Biochemist: The target is a carboxypeptidase-like regulatory domain-containing protein from Burkholderiales: MHNYPMVLTFVGKTGNRNQYLSDVPVTITDVNGNTVLETRSDGPFMLVSLPNGHYTVSVSYKGQAEHRTVNISNAAHARQMFVWSM

The starting binder is a nanobody, numbered sequentially along its chain: QVQLQESGGGLVQAGGSLRLSCAASGRTISDYSMGWFRQAPGKEREFVAAIINIGDETYDADSVKGRFAISRDNAKNTVYLQMNSLKPEDTAVYYCAAQRITRAGRGGRSRYYWGQGTQVTVSS

In silico complex, binder last:
């Protein structure tokens, strides 16, 4: 049984252009509120390997936080794009 | 530590093509997501393309979509960037980058490891 990584993408919008961001803190918690990952991404993509289940992904950039619930399963790998107005 | 060395840069006329190579050593690229970034004079380093080490899924920046293609050859431990329909705006130093898959657990950083860069100059 292979788990696909979840792909997190961090993007800033400036007018009509997208810019890929760096230095983004990331926290992932399970359904019980336990932290399963707490790290910082040096660049705009983070590939995360997690067991199947439900999680909350919390990210922030320049003081603006985003939260996203995700379900990790064998059906397809999860993709989560986080966008901040800049 | 993975070490990365780019090659294949040079001078090319607009509309032309180049293929960049990034040879990795010290680690196999199968444990890494690989990517290309570029930096023009006076600008911040920007993302160009990435390839995931599982399933060979690729991602492209909007500015190069349809013109550039990232690929890898695991037997040669090498990543490529095929650049077609080049424009003067593509002039930059191109850097190869590697990032490990992050596994469950606390702490640490999701670090990028960088090559030294190769110059691409597109003349009109």
């Amino acid at each position: 049984m292979h788990n696909y990584p979840m792909v997190l993408t961090f993007v800033g919008k400036t007018g009509n252009r997208n810019q890929y961001l760096s230095d983004v803190p990331v926290t992932i918690t399970d359904v019980n509120g336990n932290t399963v990952l707490e790290t910082r991404s040096d660049g705009p993509f983070m590939l995360v390997s997690l067991p199947n289940g439900h999680y909350t992904v919390s990210v922030s950039y320049k003081g603006q936080a985003e939260h996203r619930t995700v379900n990790i399963s064998n059906a397809a790998h999860a993709r989560q794009m986080f966008v901040w107005s800049m | 530590q993975v070490q990365l060395q780019e090659s294949g840069g040079g001078l090319v006329q607009a509309g032309g093509s180049l293929r960049l190579s990034c040879a990795a050593s010290g680690r196999t690229i199968s444990d890494y997501s690989m990517g290309w970034f570029r930096q023009a004079p006076g600008k911040e380093r920007e993302f160009v393309a990435a390839i995931i080490n599982i399933g060979d899924e690729t991602y492209d920046a909007d500015s190069v979509k349809g013109r550039f293609a990232i690929s890898r050859d695991n037997a040669k431990n090498t990543v490529y960037l095929q650049m077609n329909s080049l424009k003067p705006e593509d002039t930059a130093v191109y850097y190869c980058a590697a990032q490990r898959i992050t596994r469950a657990g606390r702490g640490g950083r999701s670090r990028y490891y960088w090559g030294q860069g190769t110059q691409v100059t597109v003349s009109s």

Where does it sit?

Structural biologist: Mainly on the target's strands and loops from V36 to S49. The binder's CDR3 runs along this stretch, pairing backbone to backbone, while CDR2 and framework residues cover the target's P44, F45 and V7. Structures and the effects of substitutions alike are computed here, not measured. Each mutant is compared with the template, the best design up to that point.

Biochemist: What does R109->E do in CDR3?

Structural biologist: The modelled interaction hardly changes. Arginine forms salt bridges with the target's D23 and D42 but also lies near its like-charged R40. Glutamate gives all that up and only grazes target T39. The attraction and repulsion may have roughly cancelled. The template keeps arginine.

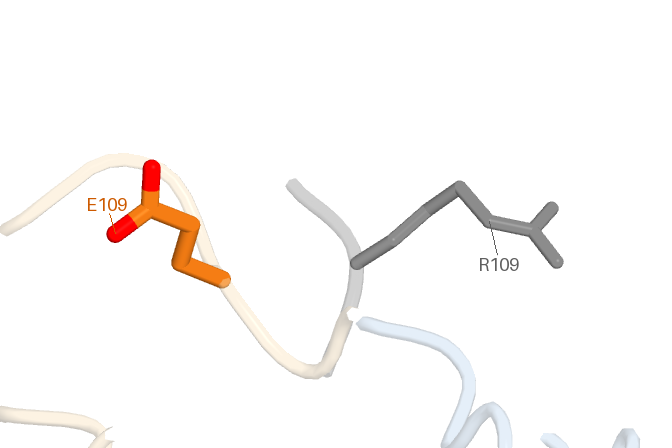
R109->E, with the old binder laid onto the new pose and old side chains gray, new ones orange and target residues blue, though none is close enough to draw here. Only one of the repeated predictions is pictured each time, with dashes for its possible hydrogen bonds; the description keeps to bonds found in a majority of the models.

Biochemist: And Y59->F, in CDR2?

Structural biologist: It is expected to bind about as well. Both rings rest on the target's V7 and F45, and phenylalanine also reaches its R79. The hydroxyl seems dispensable, but tyrosine stays.

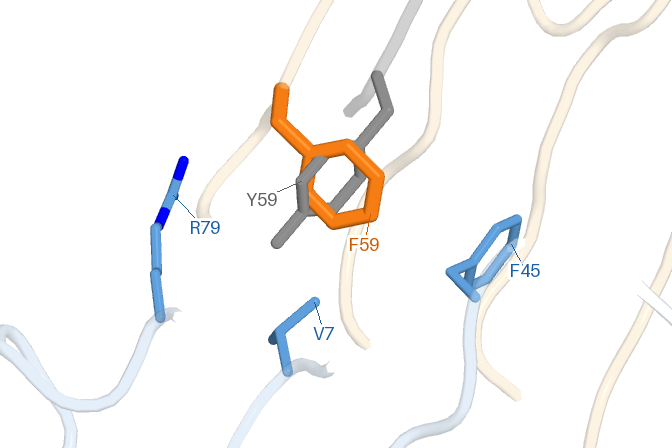
Y59->F with target V7, F45 and R79.

Biochemist: What about Y112->R in CDR3?

Structural biologist: The modelled interaction gets weaker. Tyrosine lies against the target's D42, G43 and P44 and hydrogen-bonds to the backbone of its F45. With arginine the binder has no reliable placement, so I can only infer that a flexible, charged chain replaces that ring poorly. Tyrosine is retained.

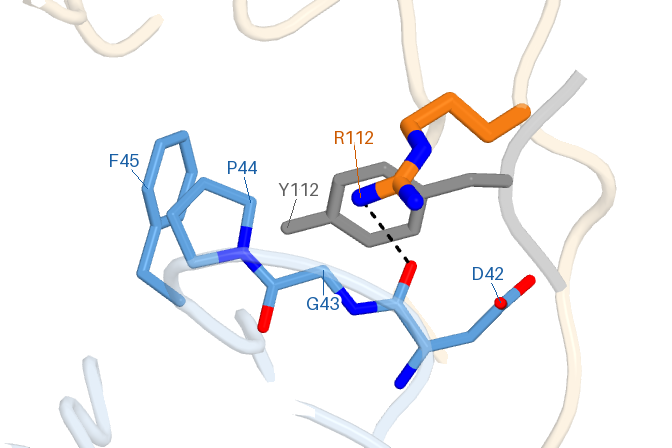
Y112->R with target D42, G43, P44 and F45.

Biochemist: How does G55->F fare in CDR2?

Structural biologist: This mutant is expected to be a stronger binder. Glycine makes no lasting contact, whereas phenylalanine settles against the target's Y4, P5, V7 and H77. The ring probably buries a largely nonpolar patch that glycine leaves uncovered. This becomes the template.

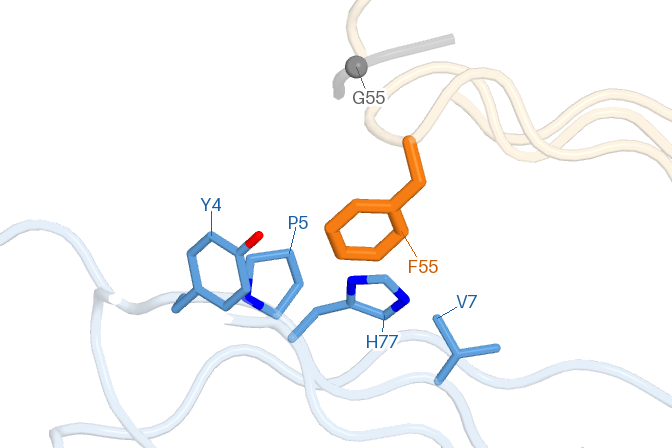
G55->F with target Y4, P5, V7 and H77.

Biochemist: And I101->Q in CDR3?

Structural biologist: Predicted binding stays about level. Isoleucine touches the target's L47, V48 and S49. Glutamine loses V48 but adds a hydrogen bond to S49, perhaps an even trade. The template is unchanged.

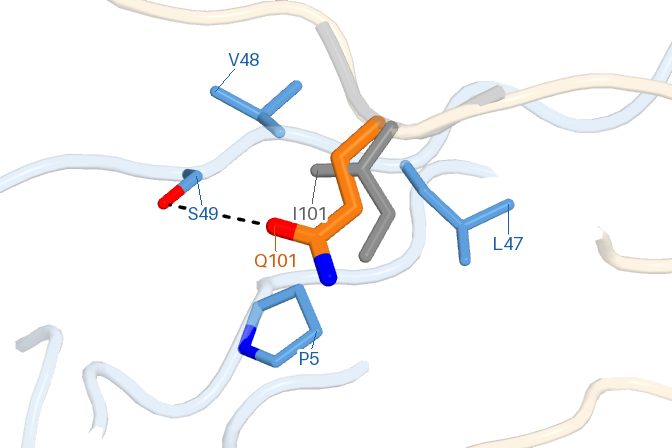
I101->Q with target P5, L47, V48 and S49.

Biochemist: What happens with Y59->W/T102->P/A104->P?

Structural biologist: The modelled interaction gets much weaker, with no dependable pose. In the template, the binder's Y59 rests on target F45, its T102 pairs with the backbone of target L47 and S49, and its A104 with that of S49. Proline lacks an amide hydrogen and restricts the backbone, so it could disrupt this pairing. The bulkier tryptophan might also contribute. None is kept.

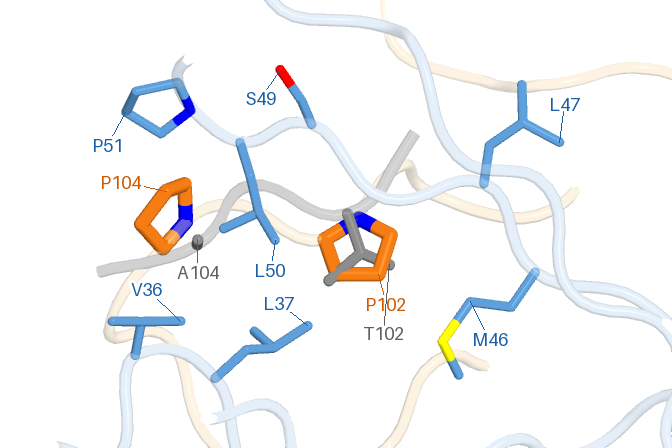
T102->P/A104->P with target V36, L37, M46, L47, S49, L50 and P51.

Biochemist: And F55->T/T102->I/Y112->N?

Structural biologist: That is expected to be a far weaker binder, and its position on the target is uncertain. It removes the ring over target P5 and V7, the ring over target P44, and the threonine hydroxyl in the paired stretch of CDR3. Any of these could matter, so I cannot divide the blame. The template stands.

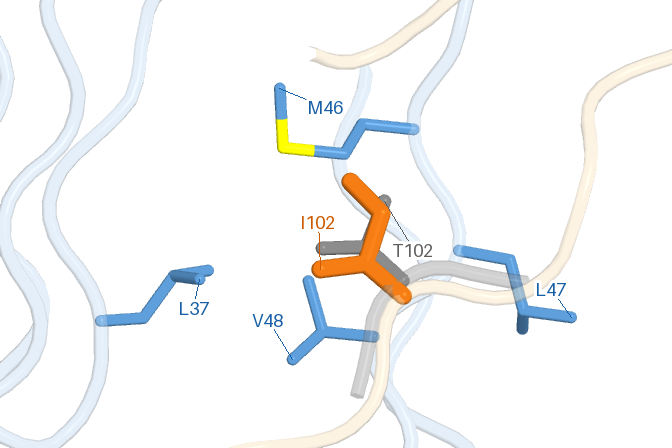
T102->I with target L37, M46, L47 and V48.

Biochemist: What about I101->Q/R103->I/S110->D, all in CDR3?

Structural biologist: Together they make the modelled interaction stronger. Glutamine touches the target's P5 and L47, and isoleucine, like the arginine before it, only skims target S49. Serine at 110 contacts target M46 and pairs with the backbone of target D42. Aspartate rests against S41, D42 and M46 and hydrogen-bonds to that backbone through its side chain, which may anchor the loop. I101->Q alone changed little, but neither other substitution is isolated. All three enter the template.

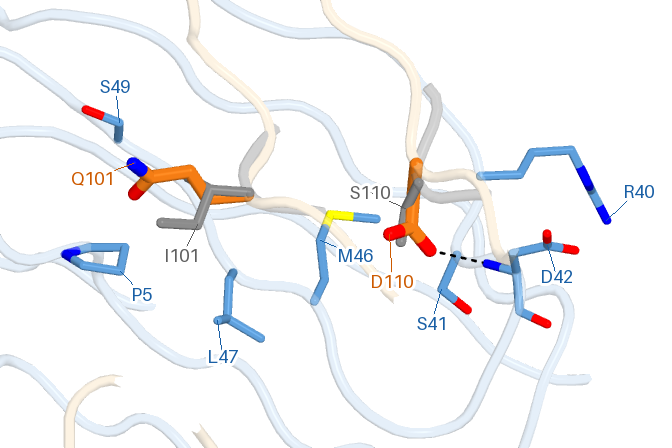
S110->D and I101->Q with target P5, R40, S41, D42, M46, L47 and S49.

Biochemist: How does I52->D behave in CDR2?

Structural biologist: A much weaker binder is expected, and no clear pose emerges. Isoleucine sits against the target's F45. A carboxylate on that hydrophobic face would probably shed water without finding a polar partner. Isoleucine stays.

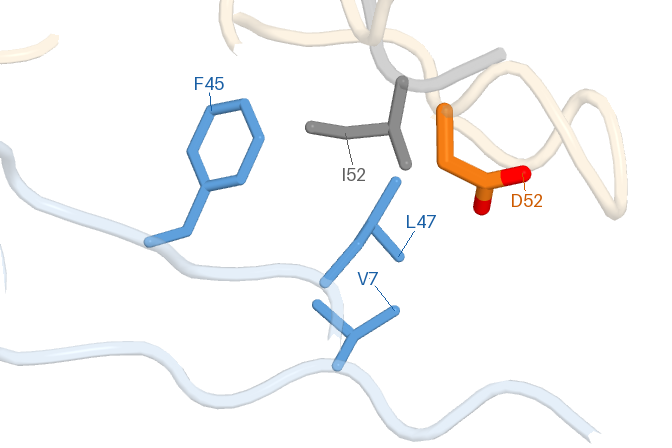
I52->D with target V7, F45 and L47.

Biochemist: And Q99->T in CDR3?

Structural biologist: The modelled interaction gets stronger. Glutamine hydrogen-bonds to the backbone of target F45, which threonine scarcely reaches. However, the binder's Y112 regains its own bond to that backbone and its contact with target P44, while binder T102 loses touch with target L37. The shorter side chain may give the tyrosine room to settle. Threonine is carried forward.

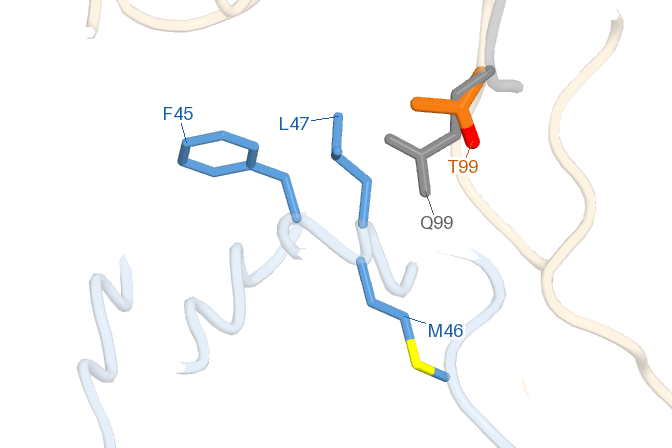
Q99->T with target F45, M46 and L47.

Biochemist: What if position 101 goes back, with Q101->I?

Structural biologist: There is no appreciable change in predicted binding. Isoleucine keeps glutamine's contacts with target P5 and L47 and adds V48 and S49, so extra contact need not bring a benefit. Glutamine remains.

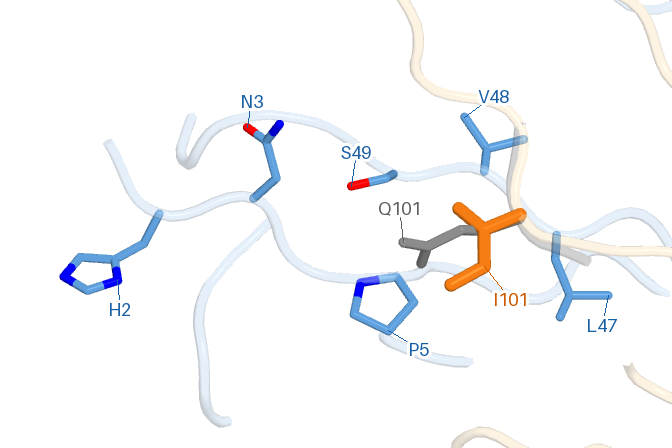
Q101->I with target H2, N3, P5, L47, V48 and S49.

Biochemist: What does R111->N do in CDR3?

Structural biologist: It makes the modelled interaction much weaker. Both side chains merely brush the target's D42, so their direct contacts don't explain it. Elsewhere, binder A104 loses contact with target V36, and binder D110 loses its backbone bond to target T39. Arginine may support the loop's shape or offset nearby negative charge. It stays.

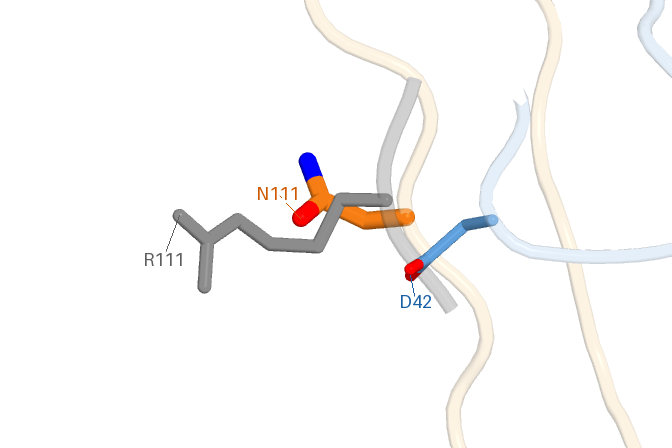
R111->N with target D42.

Biochemist: And I103->H, in the same loop?

Structural biologist: The mutant is expected to bind much like the template. Histidine lies more fully against target S49 than isoleucine does, but the position seems peripheral. Isoleucine is kept.

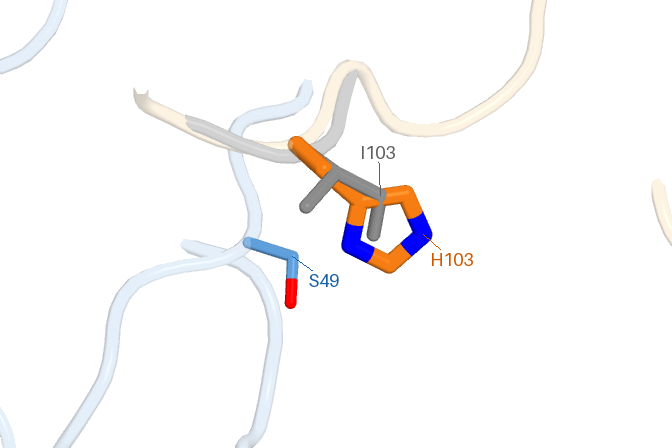
I103->H with target S49.

Biochemist: How about R100->S, also in CDR3?

Structural biologist: The modelled interaction is essentially unchanged. Either residue makes only glancing contact with target L47, suggesting that neither length nor charge matters much here. The template keeps arginine.

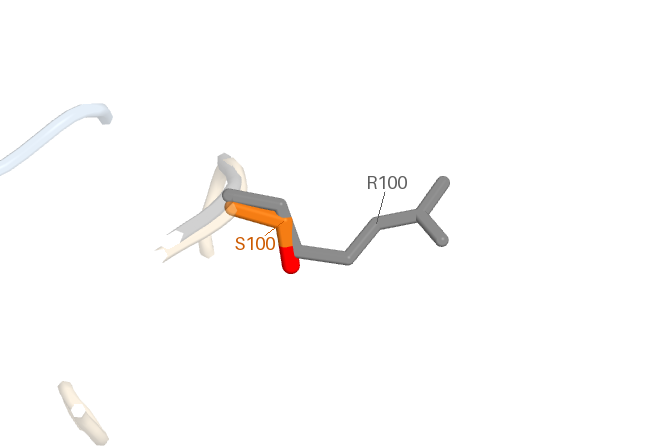
R100->S, with no target residue close enough to draw.

Biochemist: And T102->D?

Structural biologist: Predicted binding becomes far weaker. Threonine's backbone bonds to target L47 and S49 disappear, leaving aspartate only marginally in contact. Binder A104 also loses its bond to target S49 and its contact with L50. Threonine favors an extended strand, whereas aspartate does so poorly and brings charge beside hydrophobic residues, which could undo the pairing. Threonine stays.

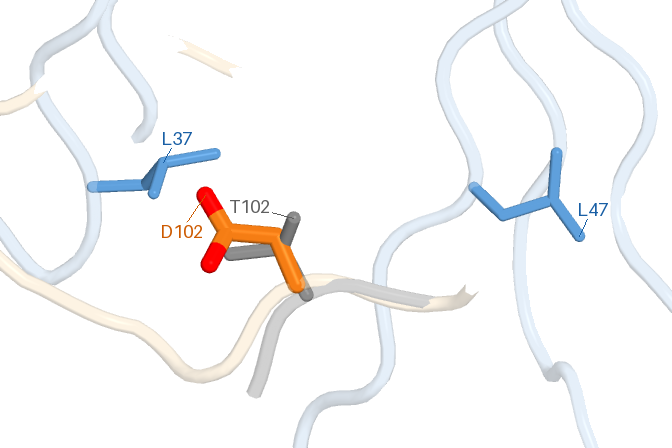
T102->D with target L37 and L47.

Biochemist: What comes of D110->R?

Structural biologist: The modelled interaction gets much weaker, leaving no trustworthy pose. Aspartate fits against the target's S41 and M46 and bonds to the backbone of its D42. Arginine may be too long for that space, and its charge could be repelled by target R40. Aspartate is retained.

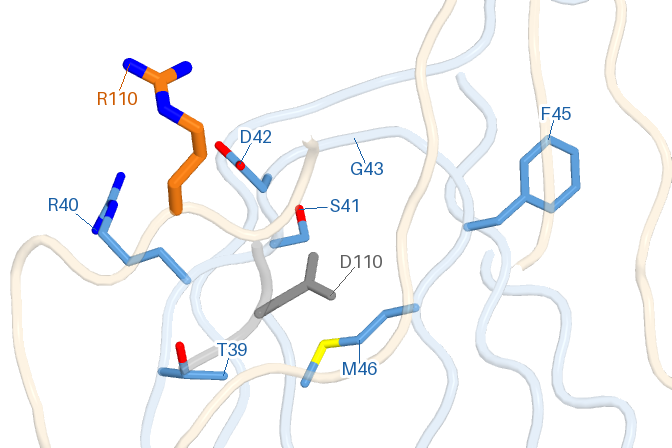
D110->R, laid onto the earlier design's pose, with target T39, R40, S41, D42, G43, F45 and M46.

Biochemist: And D110->Y?

Structural biologist: It is expected to be a weaker binder. Tyrosine still touches target S41 and M46, pairs with the backbone of R40 and D42, and reaches the backbone of L47. It loses aspartate's side-chain bond to the D42 backbone, though the contacts alone don't account for the decline. With serine also tolerated, the site may prefer something small and polar. Aspartate stays.

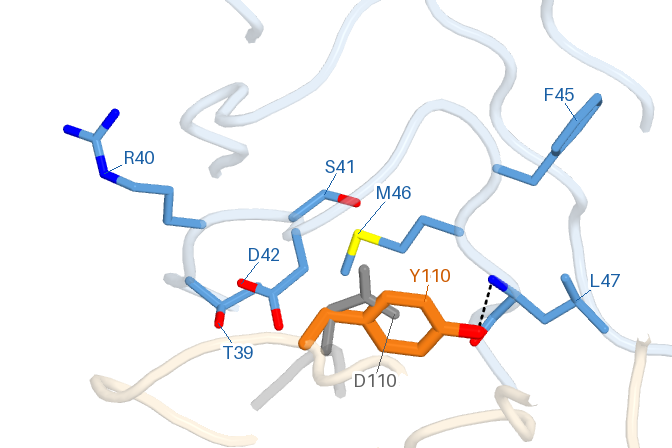
D110->Y with target T39, R40, S41, D42, F45, M46 and L47.

Biochemist: Which design is best overall?

Structural biologist: The one carrying G55->F/Q99->T/I101->Q/R103->I/S110->D. It has a confidently modelled interface and is expected to be a much stronger binder than the start.

Its sequence is: QVQLQESGGGLVQAGGSLRLSCAASGRTISDYSMGWFRQAPGKEREFVAAIINIFDETYDADSVKGRFAISRDNAKNTVYLQMNSLKPEDTAVYYCAATRQTIAGRGGRDRYYWGQGTQVTVSS

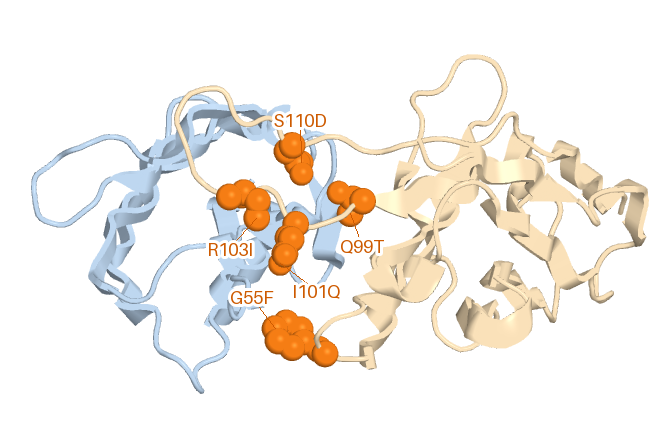
The final complex, with the target pale blue, the binder pale orange and side chains that differ from the start as orange spheres.

Biochemist: So what does this target want from a binder?

Structural biologist: The predictions favor hydrophobic cover for the target's P44, F45 and V7. On the binder, that means a nonpolar residue at 52 and rings at 55 and 112, with either tyrosine or phenylalanine at 59. Framework F37 and F47 share that surface, though they were never varied.

They also favor a CDR3 that pairs with the target's backbone at V36, L47 and S49. In the binder, keep threonine at 102, a short residue such as threonine at 99, a small polar one such as aspartate at 110, and arginine at 111 despite its slight contact. Positions 100, 101, 103 and 109 tolerate the alternatives tried. Avoid aspartate at 52 or 102, bulk at 110, arginine at 112 and, more tentatively, proline in the paired stretch.